# Side-chain swaps in a minibinder against a SpoVT-AbrB domain-containing protein

The target, a SpoVT-AbrB domain-containing protein, has the sequence: MLKKVRKTGNSLYVPLTREFKKMKLKNGDYVFVEQEDNAIILTTIENKGKYLVPIDSKLYDELKLLTKNYGDFNEYIENMFKKEIKKFKNILTRPIRIKF

The starting 94-residue minibinder is: RAVAAAFFDAFFAALRAADEDGNGRFHYIELPLEAETRRQAEVVLRLLAAFYDSLLGLLRRAGRREAVRRLRRIQRAYMRFERRRVRRRFRGER

A model of the two together, with the target as the first chain:
């Protein structure tokens, strides 16, 4: 479906009322917003298959620098989770994926 | 659903307060874990705690004391939120 980007004051937006209703979202609800190249992804916070773990932006930049010698930050985190998951493999049914 | 919105409002307020010396902007690491039972959800909580503990260790070894304090505050706010979310999701289950 094509939708036009609109302007109100200094803000640009796209109305997504039908899409949000399908996601069972209402006024005042929260979504996570991710921008990847030419795409914007909106994800509900209550999605049970998703854990969005916060790190403040300055800490994230510092951690990326500190983990350069271990490959990169994603690799460091994936290796850490692989070690921890082995302790609970009979309970967990899916591998961890980490996406930044 | 007004109750659900207030629950998330309080969480995001706690995150901003935990980041008192930051710019209030957060990066979110996506963990596509699935927990169908309370037992599995509680294991996920332990994994999330281990995630923060690993990063705290890295910052401590690097001598980043202010970063350690800030991350511990963020960890406490987030872990409180996720524990409450598990209790809400599995109300009546053991």
């Amino acid at each position: 479906m094509l939708k036009k980007v609109r302007k109100t004051g200094n803000s640009l937006y796209v109305p997504l009322t039908r899409e949000f209703k399908k996601m069972k979202l209402k006024n005042g609800d929260y979504v996570f917003v991710e921008q990847e190249d030419n795409a914007i992804i909106l994800t509900t916070i209550e999605n049970k298959g998703k854990y969005l773990v916060p790190i403040d932006s300055k800490l994230y930049d510092e951690l990326k620098l500190l983990t350069k010698n271990y490959g990169d930050f994603n690799e460091y985190i994936e290796n850490m989770f692989k070690k921890e998951i082995k302790k609970f493999k009979n309970i967990l049914t899916r591998p961890i994926r980490i996406k930044f | 659903r007004a109750v659900a919105a207030a629950f998330f409002d309080a969480f995001f307020a706690a995150l901003r307060a935990a980041d008192e010396d930051g710019n209030g902007r957060f990066h979110y690491i996506e963990l596509p874990l699935e927990a169908e039972t309370r037992r599995q959800a509680e294991v996920v909580l332990r994994l999330l705690a281990a995630f923060y503990d690993s990063l705290l260790g890295l910052l401590r070894r690097a001598g980043r004391r202010e970063a350690v304090r800030r991350l511990r505050r963020i960890q406490r706010a987030y872990m409180r939120f996720e524990r409450r979310r598990v209790r809400r999701r599995f109300r009546g289950e053991r």

The binder's strand pairs with the target strand running from Tyr51 to Ile55. Its second helix lies along a largely hydrophobic target surface that includes Leu63, Ile77, Met80, Phe81 and Phe88, while its third covers target Pro54 and Leu59. All structures are modeled, so every binding effect is a prediction rather than a measurement. Each candidate swaps binder residues in the incumbent, the best design so far.

1. The first candidate changes phenylalanine 26 to tyrosine, glutamate 30 to tryptophan and leucine 58 to isoleucine. The original residues respectively touch target Asp56, form a salt bridge with Lys50, and rest on Tyr76. Relative to the incumbent, the predicted association weakens. The isoleucine adds target Leu63 and Leu66, but tryptophan cannot keep the salt bridge, which may outweigh that gain.

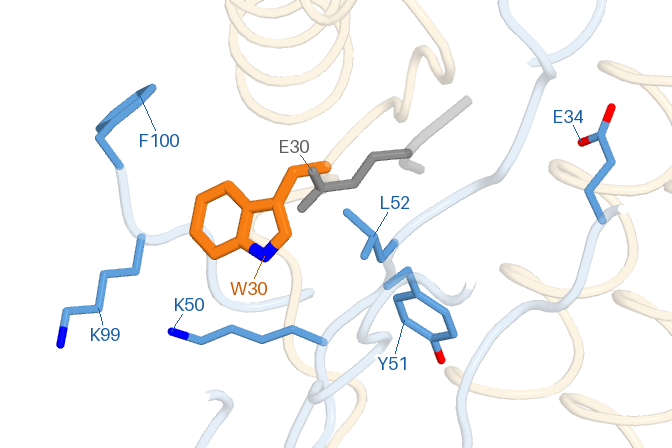
Glutamate 30 to tryptophan near target Lys50 and Leu52, with the old side chain gray, the new one orange and target residues blue. These views use one predicted model apiece and draw its polar contacts as dashes; the text counts only contacts that most of the models share.

2. Leucine 58 to arginine alters the second helix beside target Tyr76, and leucine 71 to proline alters the third beside target Leu59. Predicted affinity is far lower, and no reliable complex emerges. Proline probably disrupts its helix, while arginine brings charge to a mostly nonpolar patch.

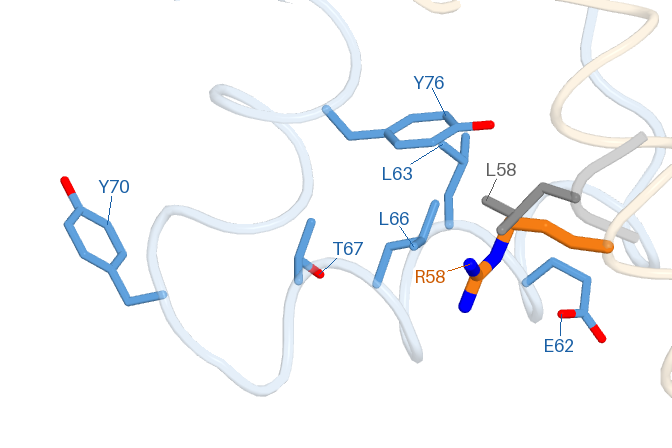
Leucine 58 to arginine near target Leu63, Leu66 and Tyr76.

3. Leucine 33 to serine replaces a loop residue lying against target Tyr51 and Ile96; glutamate 82 to arginine replaces another neighbor of Tyr51. In this binder, the pair sharply reduces modeled binding. The serine hydrogen-bonds to the backbone of target Gly49 but loses Ile96, and the binder shifts position. The leucine may have served as a hydrophobic anchor.

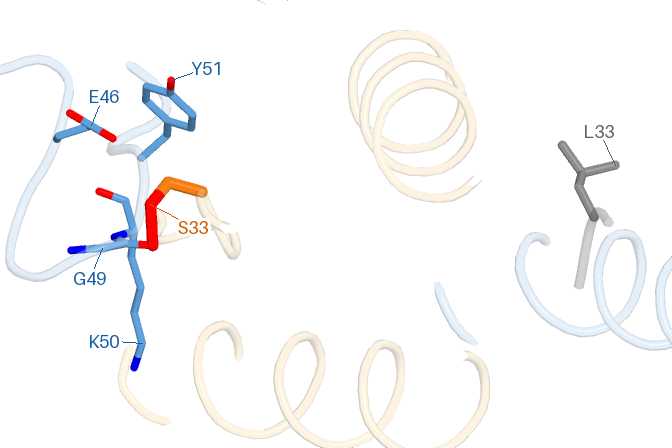
Leucine 33 to serine near target Gly49, Lys50 and Tyr51, with the old binder laid onto the new pose.

4. This candidate combines alanine 5 to arginine, leucine 48 to phenylalanine and leucine 58 to methionine. The alanine grazes target Tyr30, and the leucines meet Tyr51 and Tyr76, respectively. Given these swaps, the model expects greatly diminished binding and offers no dependable arrangement. Crowding at target Tyr51 is one possible cause.

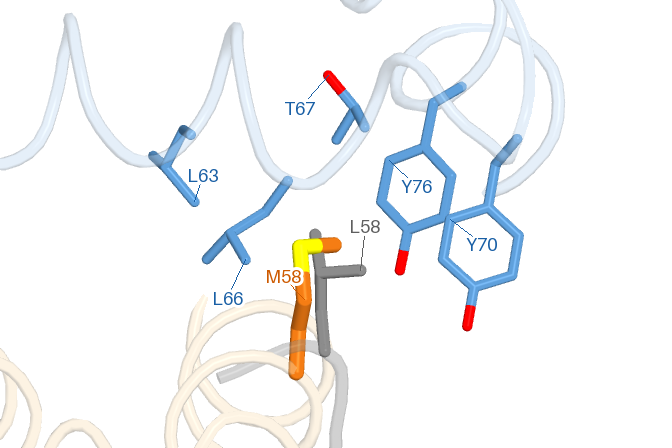
Leucine 58 to methionine near target Leu63, Thr67 and Tyr76.

5. Alanine 5 to glutamate and asparagine 23 to histidine alter loop residues that skim target Tyr30 and Ser57. Phenylalanine 51 to tryptophan enlarges a ring seated among target Val53, Ile55, Ile77, Met80 and Phe81. The predicted effect is detrimental. Neither new loop residue makes a lasting contact, and tryptophan finds only the same partners, suggesting that extra bulk buys nothing here.

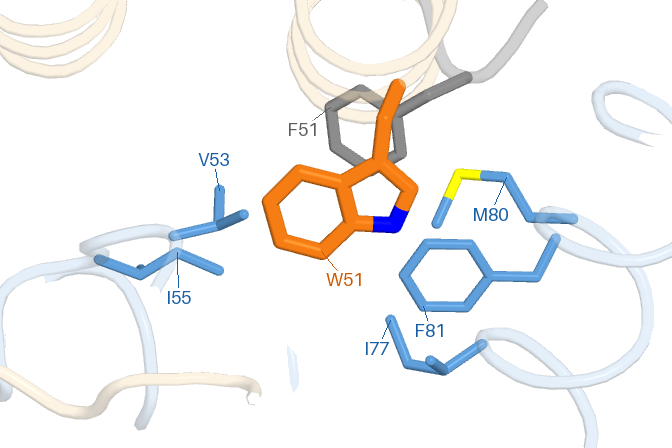
Phenylalanine 51 to tryptophan among target Val53, Ile55, Ile77, Met80 and Phe81.

6. The swaps are tyrosine 28 to histidine, leucine 31 to phenylalanine and valine 44 to leucine. The tyrosine covers target Leu52 and Pro54, the leucine sits among Val53, Phe81 and Ile98, and the valine touches Tyr51. Computed affinity moves steeply downward, without a credible bound structure. Enlarging side chains on both strand and helix may overfill the space around the target strand.

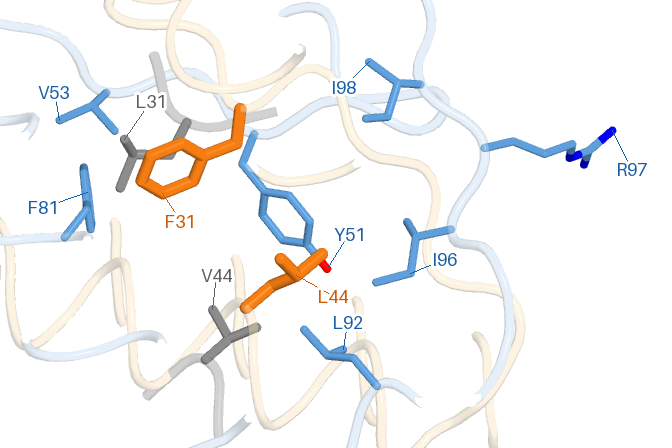
Leucine 31 to phenylalanine and valine 44 to leucine near target Tyr51, Val53, Phe81 and Ile98.

7. Phenylalanine 51 to aspartate acts at the hydrophobic pocket around target Met80. Tyrosine 52 to phenylalanine removes a hydroxyl that bonds to the backbone of target Pro54. The predicted association is much weaker than the incumbent's, and the binder cannot be placed with confidence. Burying a carboxylate is probably costly, as is giving up the hydrogen bond.

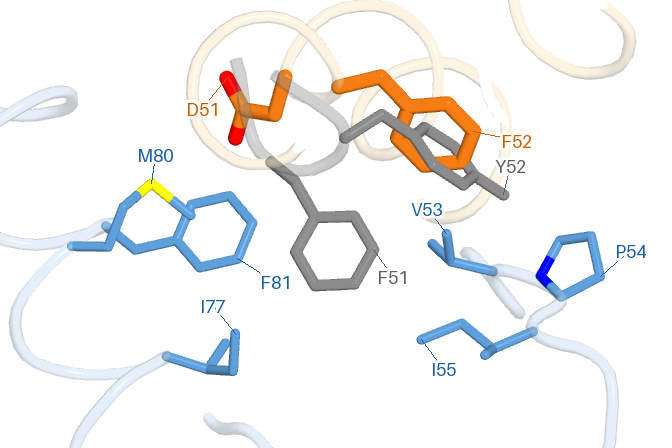
Phenylalanine 51 to aspartate and tyrosine 52 to phenylalanine near target Val53, Pro54 and Met80, with the variant laid onto the earlier pose.

8. Leucine 55 to tyrosine, arginine 64 to histidine and tyrosine 78 to isoleucine replace, in order, a contact with target Leu63, a salt bridge with Glu62, and a ring over Val53 and Pro54. Expected affinity is far lower. With no trustworthy complex to inspect, lost charge pairing and poor steric fit are both plausible explanations.

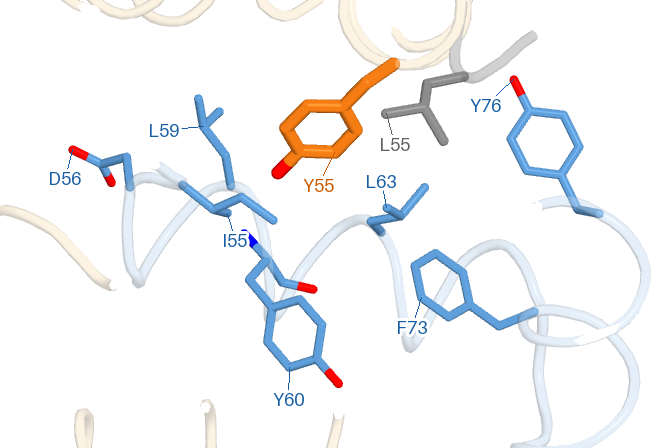
Leucine 55 to tyrosine near target Ile55, Leu63 and Phe73.

9. Here leucine 31 to tyrosine accompanies alanine 67 to isoleucine and tyrosine 78 to lysine. The leucine nestles against target Phe81 and Ile98, the alanine brushes Leu59 and Glu62, and the tyrosine covers Val53 and Pro54. The combination greatly reduces predicted binding, leaving the binder's placement uncertain. A hydroxyl and a charge probably suit these nonpolar surroundings poorly.

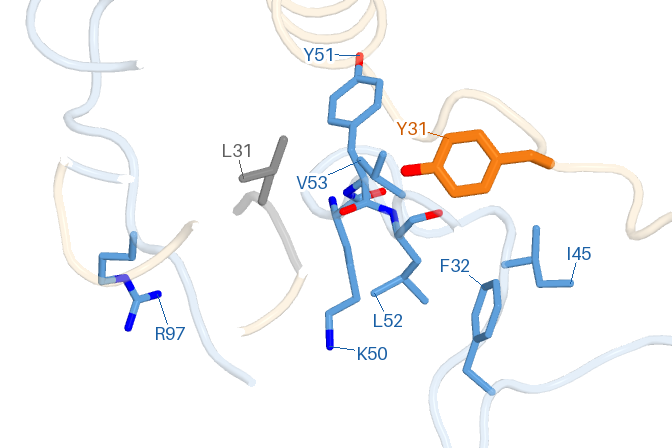
Leucine 31 to tyrosine near target Tyr51, Leu52 and Val53, with the variant laid onto the earlier pose.

10. Asparagine 23 to glycine trims a loop marginally in contact with target Ser57, and tyrosine 78 to methionine replaces the ring over target Val53 and Pro54. The model expects diminished binding. Glycine makes no stable contact, and methionine retains only Pro54, so a flexible chain may cover this strand less well than a flat ring.

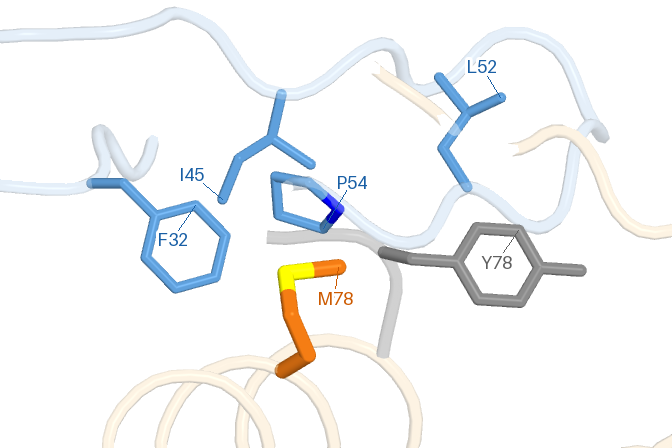
Tyrosine 78 to methionine near target Leu52 and Pro54, with the old binder laid onto the new pose.

11. This candidate makes the swaps phenylalanine 26 to methionine, phenylalanine 51 to leucine and leucine 59 to phenylalanine. The outgoing residues touch target Asp56, the pocket around Met80, and Leu63, respectively. The predicted effect is favorable, and the candidate becomes the incumbent. The methionine reaches target Ile55, while the leucine gives up Ile55 but keeps the rest of its pocket. The new ring spreads across target Leu59, Glu62, Leu63 and Leu66. That wider coverage may explain the gain, although no swap is isolated.

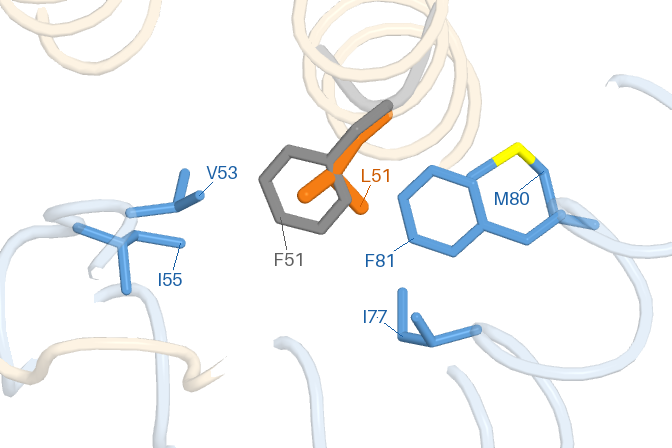
Phenylalanine 51 to leucine among target Val53, Ile55, Ile77, Met80 and Phe81.

12. Proline 32 to lysine changes a strand residue now resting against target Ile98 and Lys99; glutamate 82 to glutamine removes a charge beside target Tyr51. Modeled affinity moves upward, and both swaps are carried forward. The glutamine stays against Tyr51, and the lysine forms a backbone hydrogen bond with target Arg97. Proline lacks an amide hydrogen, so replacing it plausibly improves strand pairing.

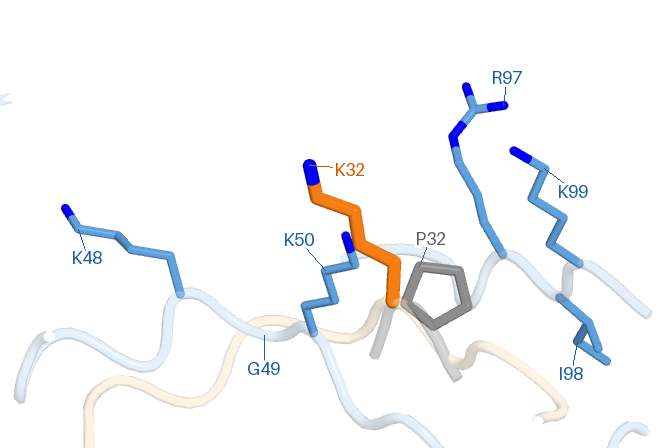
Proline 32 to lysine near target Arg97, Ile98 and Lys99.

13. Tyrosine 28 to phenylalanine is paired with tyrosine 78 to glycine. Both tyrosines lie on target Leu52 and Pro54, and the latter also touches Val53 and hydrogen-bonds to the Leu52 backbone. Relative to the incumbent, the computed association weakens. Phenylalanine preserves its predecessor's contacts, whereas glycine scarcely reaches Pro54, making the missing ring the likelier cause.

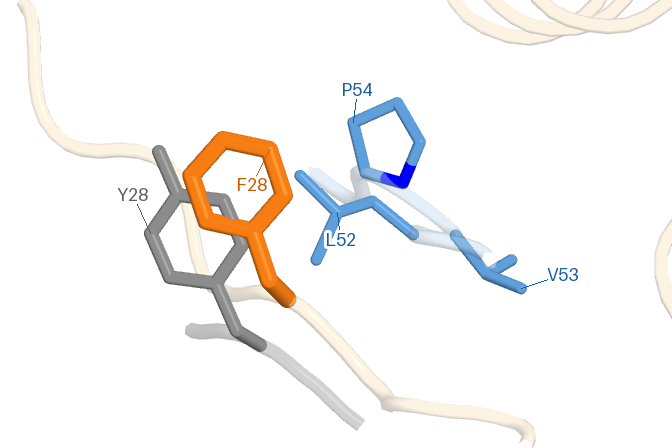
Tyrosine 28 to phenylalanine beside target Leu52, Val53 and Pro54.

14. Leucine 31 to phenylalanine returns, at the site bounded by target Val53, Phe81 and Ile98, alongside valine 43 to proline, in the helix facing target Phe88, Ile91 and Leu92. Predicted affinity is far lower. The ring keeps the leucine's contacts and adds packing with target Tyr51, but proline loses Ile91, as does the hydrogen bond from binder Gln40. Helix distortion is a reasonable suspect, though the ring may also crowd its site.

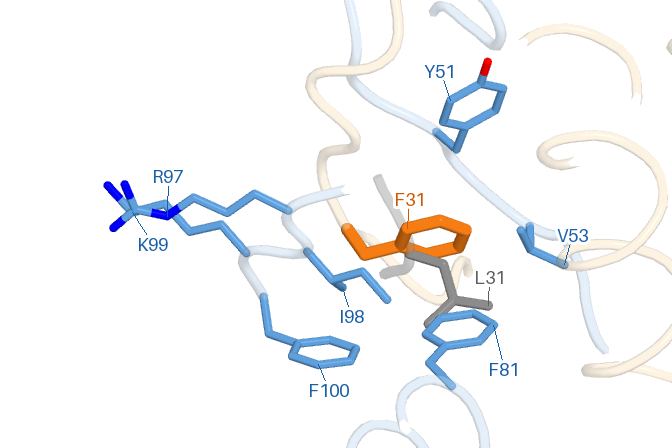
Leucine 31 to phenylalanine near target Tyr51, Val53, Phe81 and Ile98.

15. The swaps are phenylalanine 8 to methionine, leucine 51 to methionine and leucine 71 to tyrosine. The old residues respectively contact target Phe32, occupy the Met80 pocket, and graze Ile55 and Leu59. Together the changes markedly reduce expected binding. Binder Met8 moves to target Tyr30, binder Met51 loses target Ile77, and the tyrosine presses against target Ile55 and Leu59. These modest rearrangements do not clearly explain so large a loss.

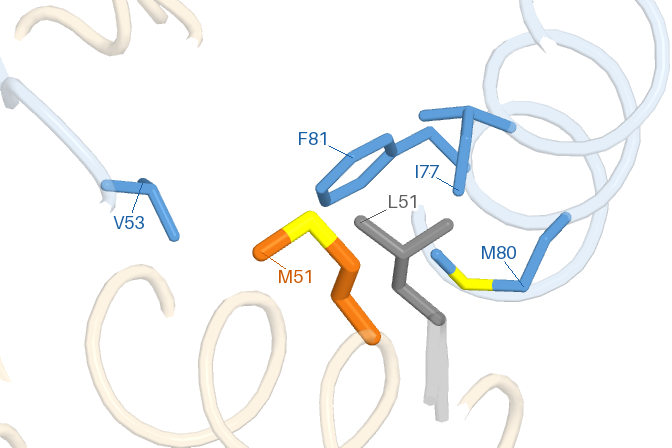
Leucine 51 to methionine among target Val53, Ile77, Met80 and Phe81.

16. Phenylalanine 12 to isoleucine, phenylalanine 59 to leucine and isoleucine 74 to tyrosine alter a glancing contact with target Glu34, the coverage from Leu59 to Leu66, and a contact with Pro54. The model expects diminished binding. The new isoleucine has no steady partner, the tyrosine trades target Pro54 for Asp56, and the restored leucine reaches only Leu63. This supports, without proving, a benefit from the ring at binder position 59.

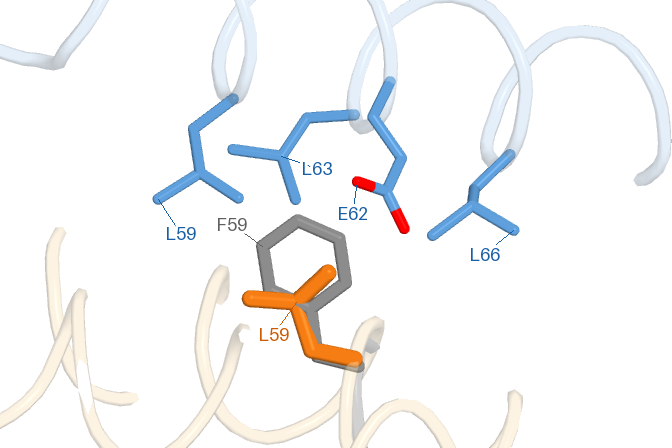
Phenylalanine 59 to leucine near target Leu59, Glu62, Leu63 and Leu66, with the old binder laid onto the new pose.

17. Arginine 25 to aspartate and lysine 32 to arginine affect residues whose backbones bond to target Ser57 and Arg97, respectively. The predicted effect is essentially neutral, and the incumbent stays. Those bonds survive, although the new arginine nears the like charge of target Lys50. Both positions appear to contribute mainly through the backbone.

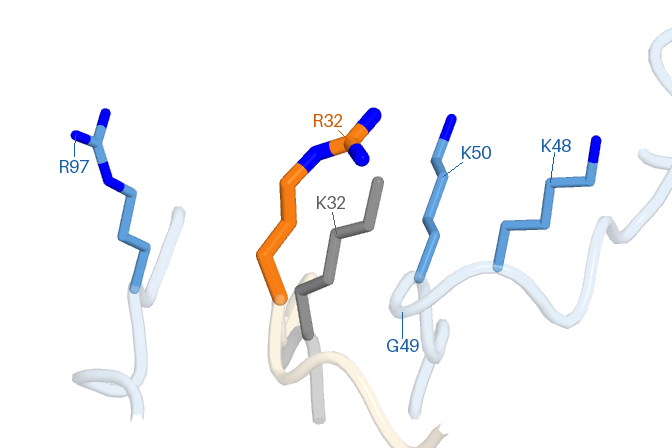
Lysine 32 to arginine near target Lys50 and Arg97.

18. This candidate combines glutamate 30 to methionine, leucine 33 to isoleucine and leucine 47 to phenylalanine. The glutamate lies against target Lys50, Leu52 and Lys99, the first leucine against Leu92 and Ile96, and the second against Phe81, Glu84 and Ile85. Computed affinity moves steeply downward. Methionine keeps the backbone bond to target Lys99 but loses its side-chain contact, isoleucine adds Tyr51, and phenylalanine exchanges Phe81 for Phe88 and Ile96. Removing an acid between target lysines and displacing a helix contact could both contribute.

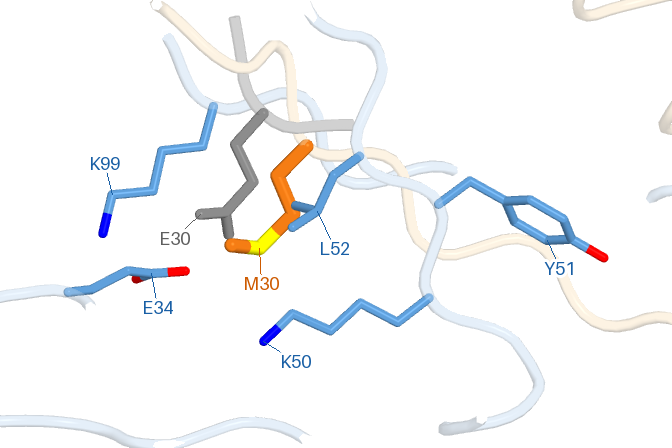
Glutamate 30 to methionine near target Lys50, Leu52 and Lys99.

The best design is candidate 12, which carries Met26, Lys32, Leu51, Phe59 and Gln82. Its interface is modeled with confidence, and it is predicted to bind far better than the starting design.

Its sequence is: RAVAAAFFDAFFAALRAADEDGNGRMHYIELKLEAETRRQAEVVLRLLAALYDSLLGLFRRAGRREAVRRLRRIQRAYMRFQRRRVRRRFRGER

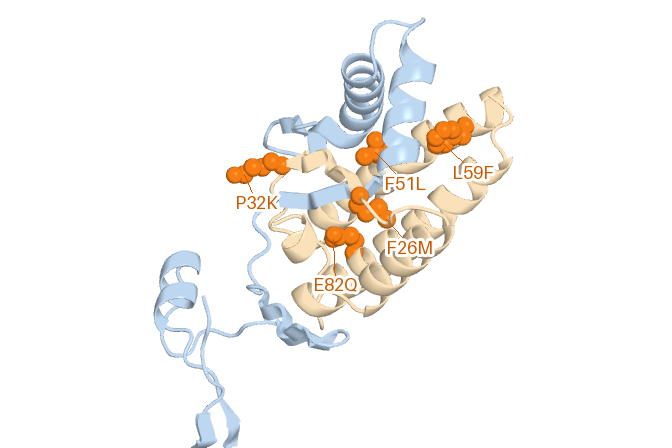
The final complex, with the target pale blue, the binder pale orange and the side chains that differ from the start as orange spheres.

For this target, the predictions favor a binder strand that pairs with target Tyr51 to Ile55 and also bonds to the backbones of Arg97 and Lys99. Binder position 32 seems to need a free backbone amide, with lysine or arginine serving. The best design keeps glutamate at binder position 30, between target lysines, and leucines at 31, 33 and 47 against the hydrophobic surface around target Phe81 and Ile96.

On the binder's helices, the predictions favor leucine at 51 in the target's Met80 pocket, leucine at 58 beside target Tyr76, and phenylalanine at 59 across target Leu63 and Leu66. Tyrosines at binder positions 52 and 78 combine coverage of the target strand with hydrogen bonds to its backbone. The models disfavor prolines within helices, charges in nonpolar sites, larger rings at binder positions 31, 47 and 48, and removal of the ring at 78. Because every candidate changes more than one residue, each of these preferences remains an inference.